Scientist: What surface does this 75-residue minibinder cover on its target, a rhodanese domain-containing protein from an uncultured Sulfurovum species?

Target sequence: MMKINLLLILLTVNLLSKTEIGCNVLLKQEPMGCSVPNVLTESKPLIVVDTPILKKNITAISEQLDVVEVLHEDKKLKIERLLVDKFQTCPPFCIEPMNIQDVKTVGELETLAFIEKLKEKQAQLLVDVRENRLYQSATIPGAVNLPLRMLEDKSQYQTAVLELLGAKTFLNKGKRKWTFKNVQSLLIFGNSVSSNEASRAIKKLLALGYPSHKLRYYRAGINAWTALGLSTYSSK

Starting binder: MSKLEELYEERREIIREFANWLQEEGKEIFEKAVKNAGTKEGKKAMKEYVELREKYMKKHKKLAKEIEEEEEEEE

Modelled complex:
């Protein structure tokens, strides 16, 4: 199934050129049905302002999961689900899996399970590949920020990021090589199904040699996460 | 939280801090070094960048080794 020419891009390690890699034909995918402009403003929770005690409209995340706790910046954060209008619930129906090679596409429940187990696992990271200002404004609790630009070949960050993820480098016959034997398992997300930063980050990691079974793709992204009423975290 | 869970979270937090540093203070220091390359100011900035980057990497590697040792003891 391996398609054409990923290897060809690696053949000329020399910096010859440039590169406009071009447009992603995949960007022709329009936002799928989950991006209906919304009726949410009409269905904002009717705040009953006469209520003597304003309670959060929190609901269970699933039948077996009420809240997920995670440490982030030395704070114990809670991921809860606010009750939202029923017309807002696109997942699980609205986002079809789109697997990149053997990398699994996951939804919000699998993402929550991943977050819940972070404290039990030394080598798992939830990765926000959006630009740093978006990450600081609102991210999924527990995420670290590794923007797509830091993974690019000419980025001054790429070596540091790969080492941070557990990759090791060595020289073999004068050529720099990477081994990915003990790298982090990554669950990668970006903005939404209509953006491509997560898929491009995953493709770049695969092209570098990252094991596909160590990657998961939360394709719906933080926009769907928020639309489902799930908690976010702001560093500012 | 068990000892291992604390170490796992500490290592993850170092990763988060380093990734943010690279994009914030580290970016500024690196850009200063490049803009002033060949001058005394540029050499000082590059030395500062390298020292701080190595400090983070050393902490990260130390925690990874500490985790590995703790996991072996629990077996």

Colleague: It covers a hydrophobic patch bordered by polar side chains and exposed backbone. The binder's first helix lies across target L125, V144, M150 and L164, while its second reaches target Q156, E163 and L164. All structures and binding effects here are predictions, not experimental measurements.

Scientist: What does A19I+R53T do to the binder?

Colleague: It is predicted to destabilize the complex greatly. On the first helix, I19 rests against target M150, which alanine only grazed, while on the second, T53 loses arginine's light contact with target T159 and A160. Binder R12 also loses a hydrogen bond to the target backbone. Either substitution could be responsible. The starting design remains the parent, the best design so far, on which each mutant is built and against which it is compared.

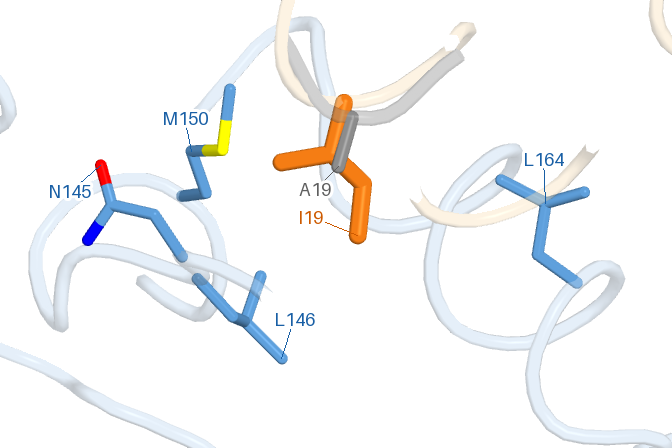
A19I is shown near target N145, L146 and M150, with the old side chain gray, the new one orange and target residues blue. Each close-up shows one of several predicted models, with close polar atoms joined by dashes; the discussion ignores those that don't recur across predictions.

Scientist: And E9D+F18L?

Colleague: That mutant is computed to be unfavorable. Both first-helix side chains shrink: D9 keeps target L71 but loses target K119, and L18 still meets target L164. Reduced reach may be the cost.

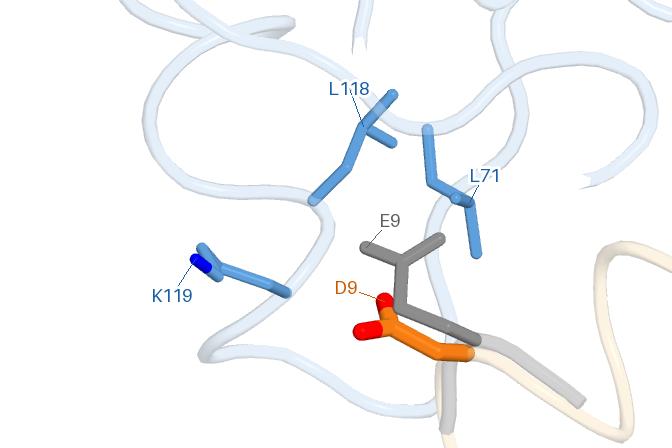
E9D is shown with target L71, L118 and K119.

Scientist: How about Y8Q+F30V?

Colleague: It is predicted to destabilize the complex. Binder Y8 spreads its ring across the target loop from E120 to Q122, whereas glutamine contacts only target K121, albeit with a backbone hydrogen bond. Farther along the helix, V30 keeps target Q156 and adds Y157. Lost aromatic coverage is one plausible cause.

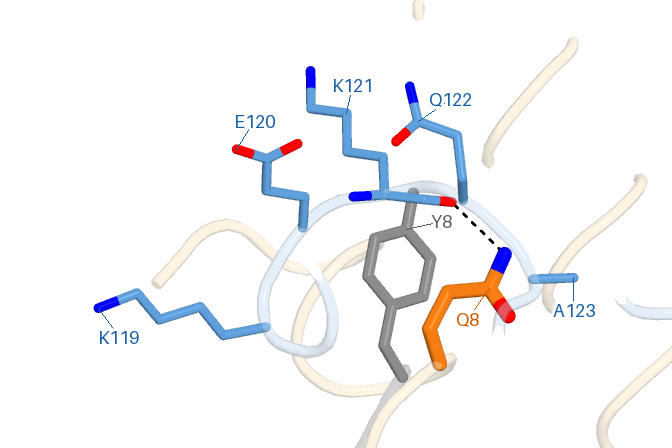
Y8Q is shown beside target E120, K121 and Q122.

Scientist: What happens with E24T+H60F?

Colleague: This pair is predicted to stabilize the complex, and the mutant becomes the parent. On the second helix, F60 gives up histidine's hydrogen bond to the backbone of target L164 and lies against both target E163 and L164. T24 drops glutamate's bond to target Q136, while nearby binder N20 gains one to target N132. A nonpolar ring may suit the leucine surface, but neither substitution is isolated.

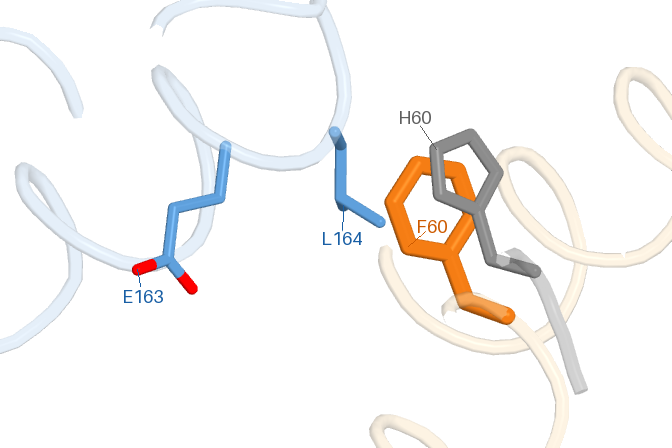
H60F is shown with target E163 and L164.

Scientist: What about R11Q+F60Y?

Colleague: It is computed to be neutral, so the parent stays. Binder R11 only brushes target A123 and Q184, whereas Q11 hydrogen-bonds to the latter. Y60 bonds to the backbone of target E163 and L164. These new bonds may merely repay the cost of taking polar groups out of water.

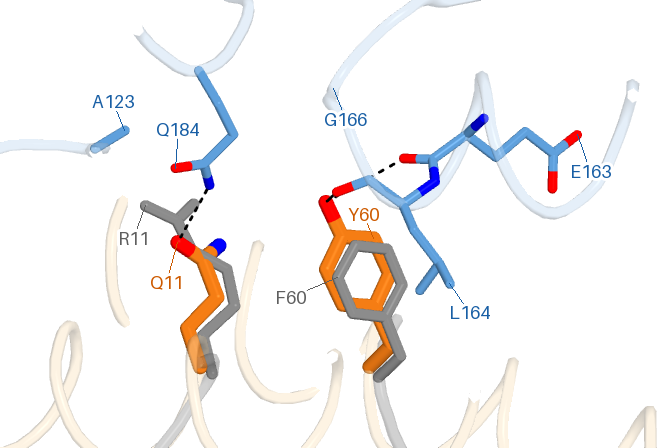
F60Y and R11Q are shown with target A123, E163, L164 and Q184.

Scientist: And E31N+F60W?

Colleague: The computed effect is unfavorable. Binder position 31 has no lasting target contact either way, and W60 meets target E163 and L164 as phenylalanine does. Binder M57 shifts from target A160 to E163, so the larger ring may disturb its neighbors.

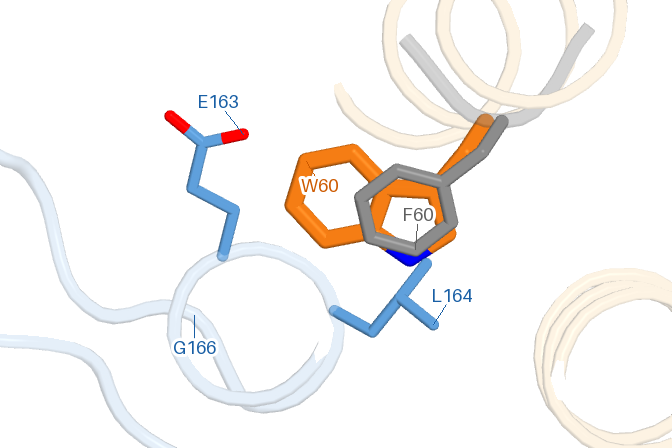
F60W is shown near target E163, L164 and G166.

Scientist: What does L22R+Y49R do?

Colleague: It is predicted to destabilize the complex severely. In the parent, binder L22 nestles against target M150 and Y157, and binder Y49 hydrogen-bonds to target Q156. The mutant cannot be placed reliably, so its contacts are unknown. Putting a charge into the hydrophobic site around position 22 is a plausible problem.

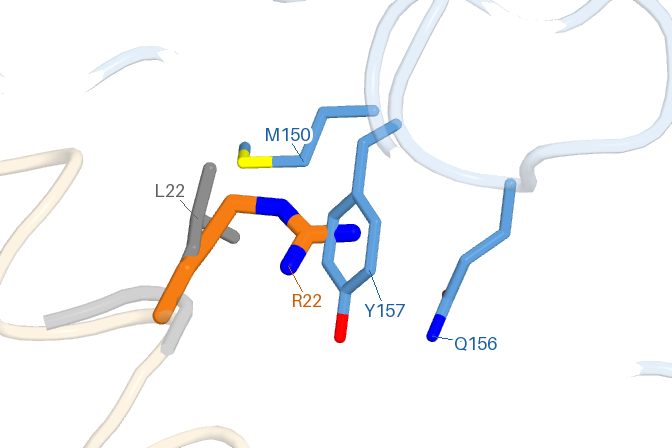
L22R is overlaid on the parent's pose beside target M150, Q156 and Y157.

Scientist: How does E9I+M57I fare?

Colleague: It is computed to be strongly unfavorable. I9 retains only a glancing contact with target L71, and I57 loses methionine's packing on target A160, just skimming E163. Binder R16 also trades its bonds to the backbone of target G142 and A143 for a salt bridge with target E73. The branched isoleucines may fit less well than the longer, flexible originals.

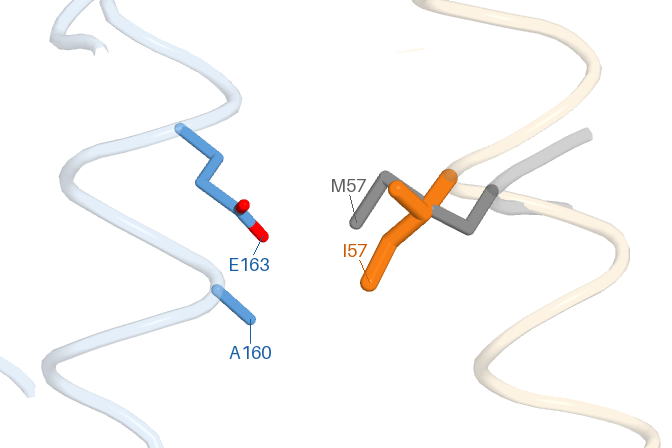
M57I is shown with target A160 and E163.

Scientist: And S2E+E5H, near the binder's amino terminus?

Colleague: Predicted stability is essentially unchanged, and neither substitution is kept. E2 grazes target K121, where serine had no regular contact. H5 replaces glutamate's faint contacts with packing on target K119 and K121 and a backbone hydrogen bond. Extra contacts at this edge seem to add little.

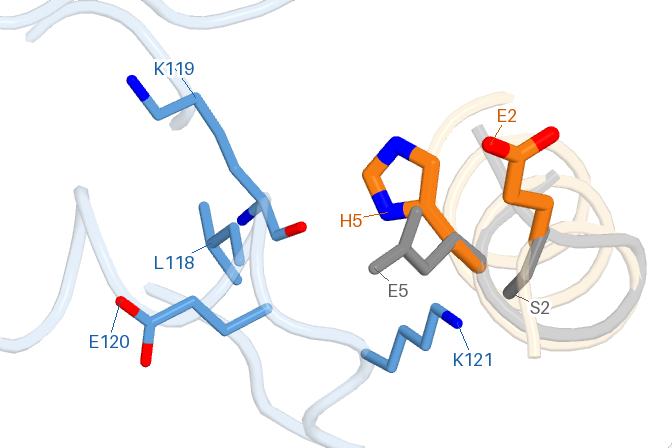
E5H and S2E are shown beside target K119, E120 and K121.

Scientist: What about S2F+Y49R?

Colleague: This mutant is computed to be unfavorable. F2 stays off the target, and R49 hydrogen-bonds to target Q156 just as tyrosine does, so those contacts do not explain the result. Elsewhere, binder I15 loses target V144 and binder M57 loses target A160.

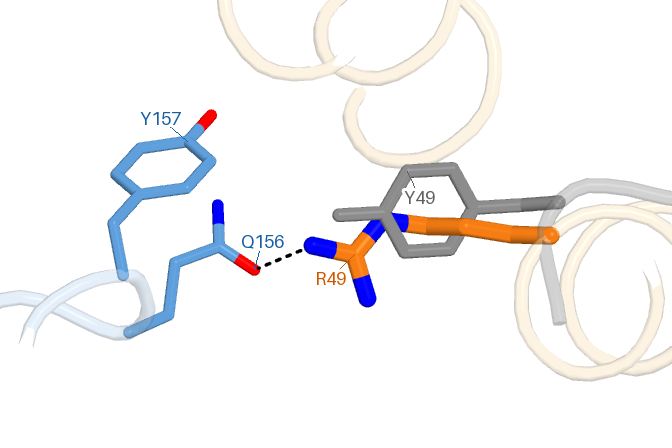
Y49R is shown with target Q156 and Y157.

Scientist: And M1E+R11L?

Colleague: The computed effect is neutral, leaving the parent in place. Neither methionine nor glutamate at position 1 holds a target contact, and L11, like arginine, only brushes target Q184. Both positions appear tolerant.

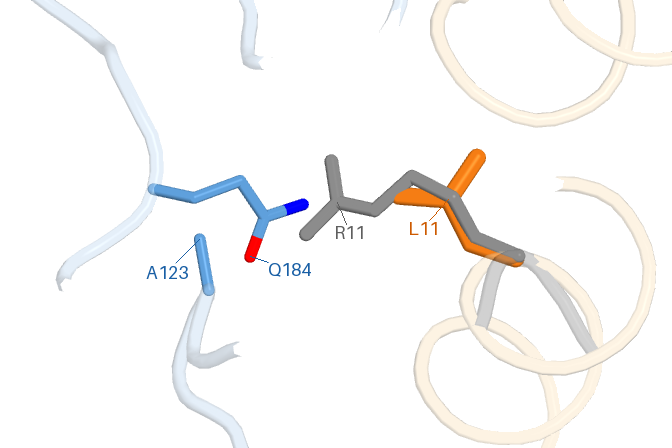
R11L is shown near target A123 and Q184.

Scientist: What comes of E9K+A19I?

Colleague: It is predicted to destabilize the complex. K9 keeps target L71 despite the charge reversal, and I19 reaches target M150 and L164, beyond alanine's light contacts. However, binder E13 loses its hold on target E73, and binder I15 loses target V144. Local gains may come at the expense of fit along the helix.

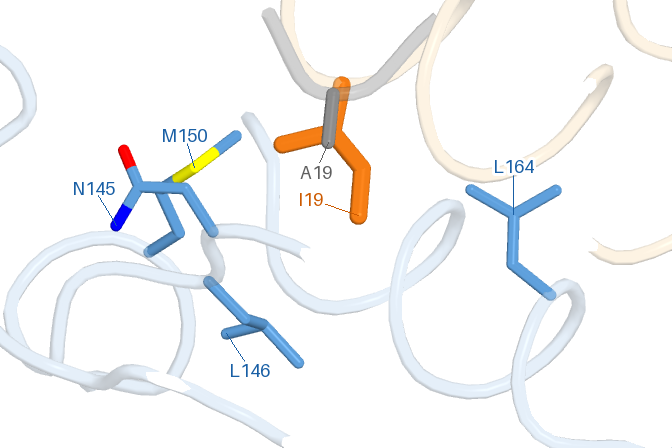
A19I is shown among target N145, L146, M150 and L164.

Scientist: How about E9Q+R53S?

Colleague: That pair is computed to be unfavorable. Q9 preserves the contact with target L71. In this parent, binder R53 hydrogen-bonds to both the backbone and side chain of target Q156. Serine loses those bonds, and binder Y49 loses its own to the same residue, suggesting that the long arginine supports a small polar network.

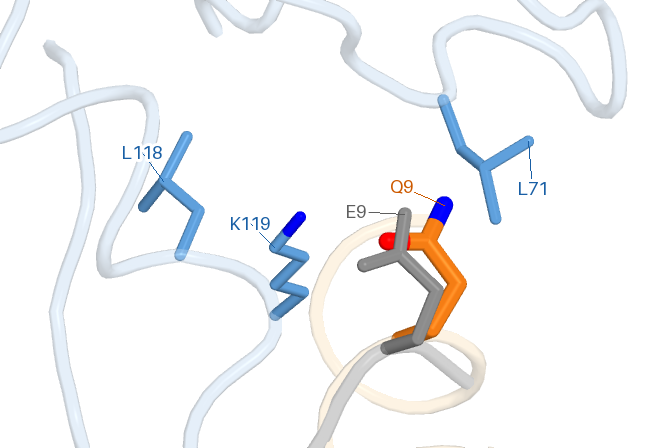
E9Q is shown with target L71, L118 and K119.

Scientist: And R11Q+A19L?

Colleague: It is predicted to stabilize the complex, and both substitutions pass into the parent. Where alanine only skims target N145 and L146, L19 settles against the hydrophobic target residues V144, L146 and L164. Q11 again bonds to target Q184. Because R11Q also appears in a neutral mutant, leucine is the likelier contributor, though it is never tested alone. It branches farther from the backbone than isoleucine, which may suit both the helix and this patch.

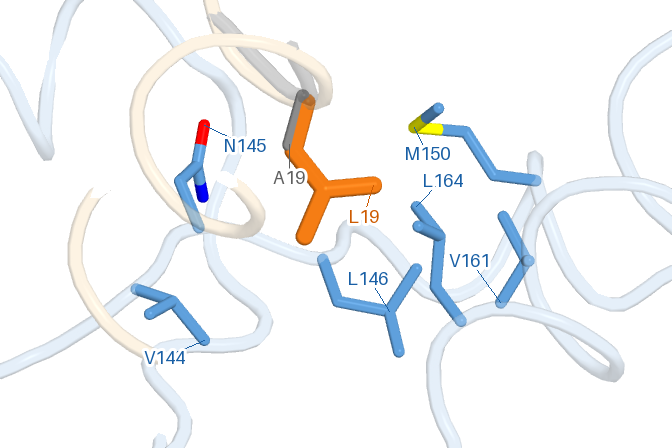
A19L is shown among target V144, L146, M150 and L164.

Scientist: What does L4M+R53K do?

Colleague: It is computed to be neutral, so the parent stands. M4 meets target K121 as leucine does. K53 loses arginine's hydrogen bonds and only lightly touches target Q156 and A160. Those bonds therefore seem dispensable, and length or positive charge may be what serine and threonine lack.

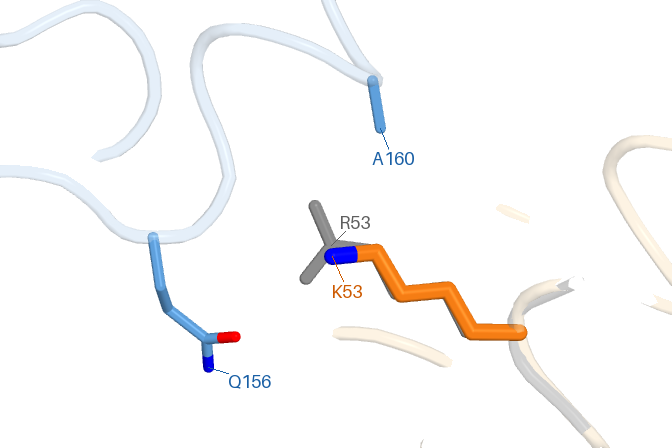
R53K is shown near target Q156 and A160, with the parent overlaid on the mutant's pose.

Scientist: And E13R+Q23Y?

Colleague: It is predicted to destabilize the complex greatly. R13 gains a salt bridge with target D74 but loses glutamate's bond to the backbone of target E73. Y23 keeps contact with target N132, P147 and M150, yet forfeits glutamine's hydrogen bonds to target N145. Binder R16 also loses its bonds to target G142 and A143. The new charge pair apparently cannot replace this polar anchoring.

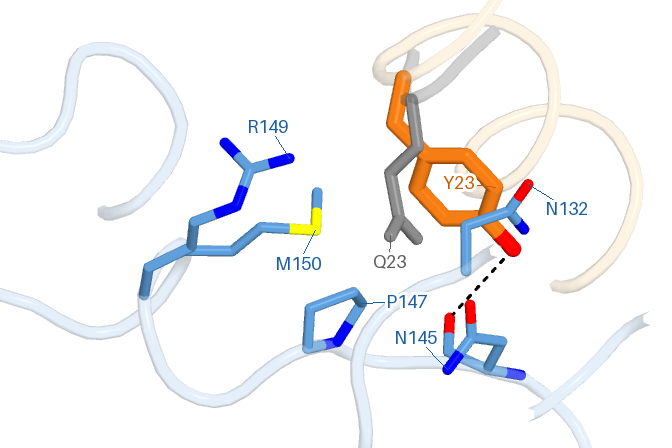
Q23Y is shown with target N132, N145, P147 and M150.

Scientist: Which design comes out best overall?

Colleague: The one carrying R11Q+A19L+E24T+H60F. Together these are predicted to stabilize the complex relative to the start, and the interface is modelled with confidence.

Final binder: MSKLEELYEEQREIIREFLNWLQTEGKEIFEKAVKNAGTKEGKKAMKEYVELREKYMKKFKKLAKEIEEEEEEEE

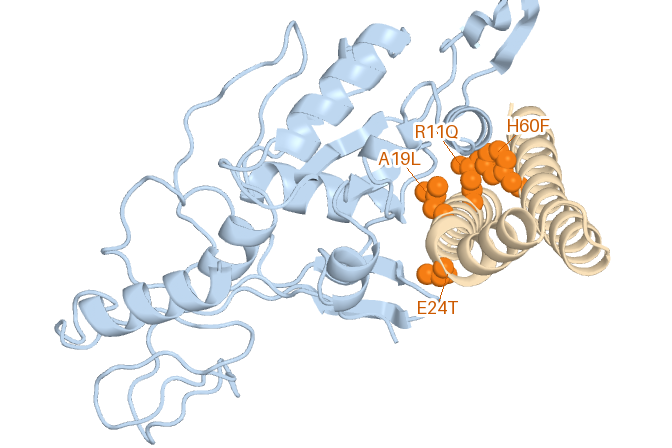
The final complex is shown with the target pale blue, the binder pale orange and the side chains changed by R11Q+A19L+E24T+H60F as orange spheres.

Scientist: So what does this target want from a binder?

Colleague: The predictions favor a hydrophobic center, with binder I15, F18, L19, L22 and F60 covering the patch around target L146, M150 and L164. Around it, they favor side chains that hydrogen-bond to exposed target backbone, namely binder R12, E13, R16 and Q23. They also lean toward an aromatic at binder position 8, glutamate at 9, tyrosine at 49, a long positive residue at 53 and methionine at 57.

They disfavor mutants with arginine at 22 or 49, isoleucine at 19 or 57, tryptophan at 60 or a short residue at 53, and those that pull binder R16 off the target backbone. Since the substitutions come in pairs, each single-position preference remains an inference.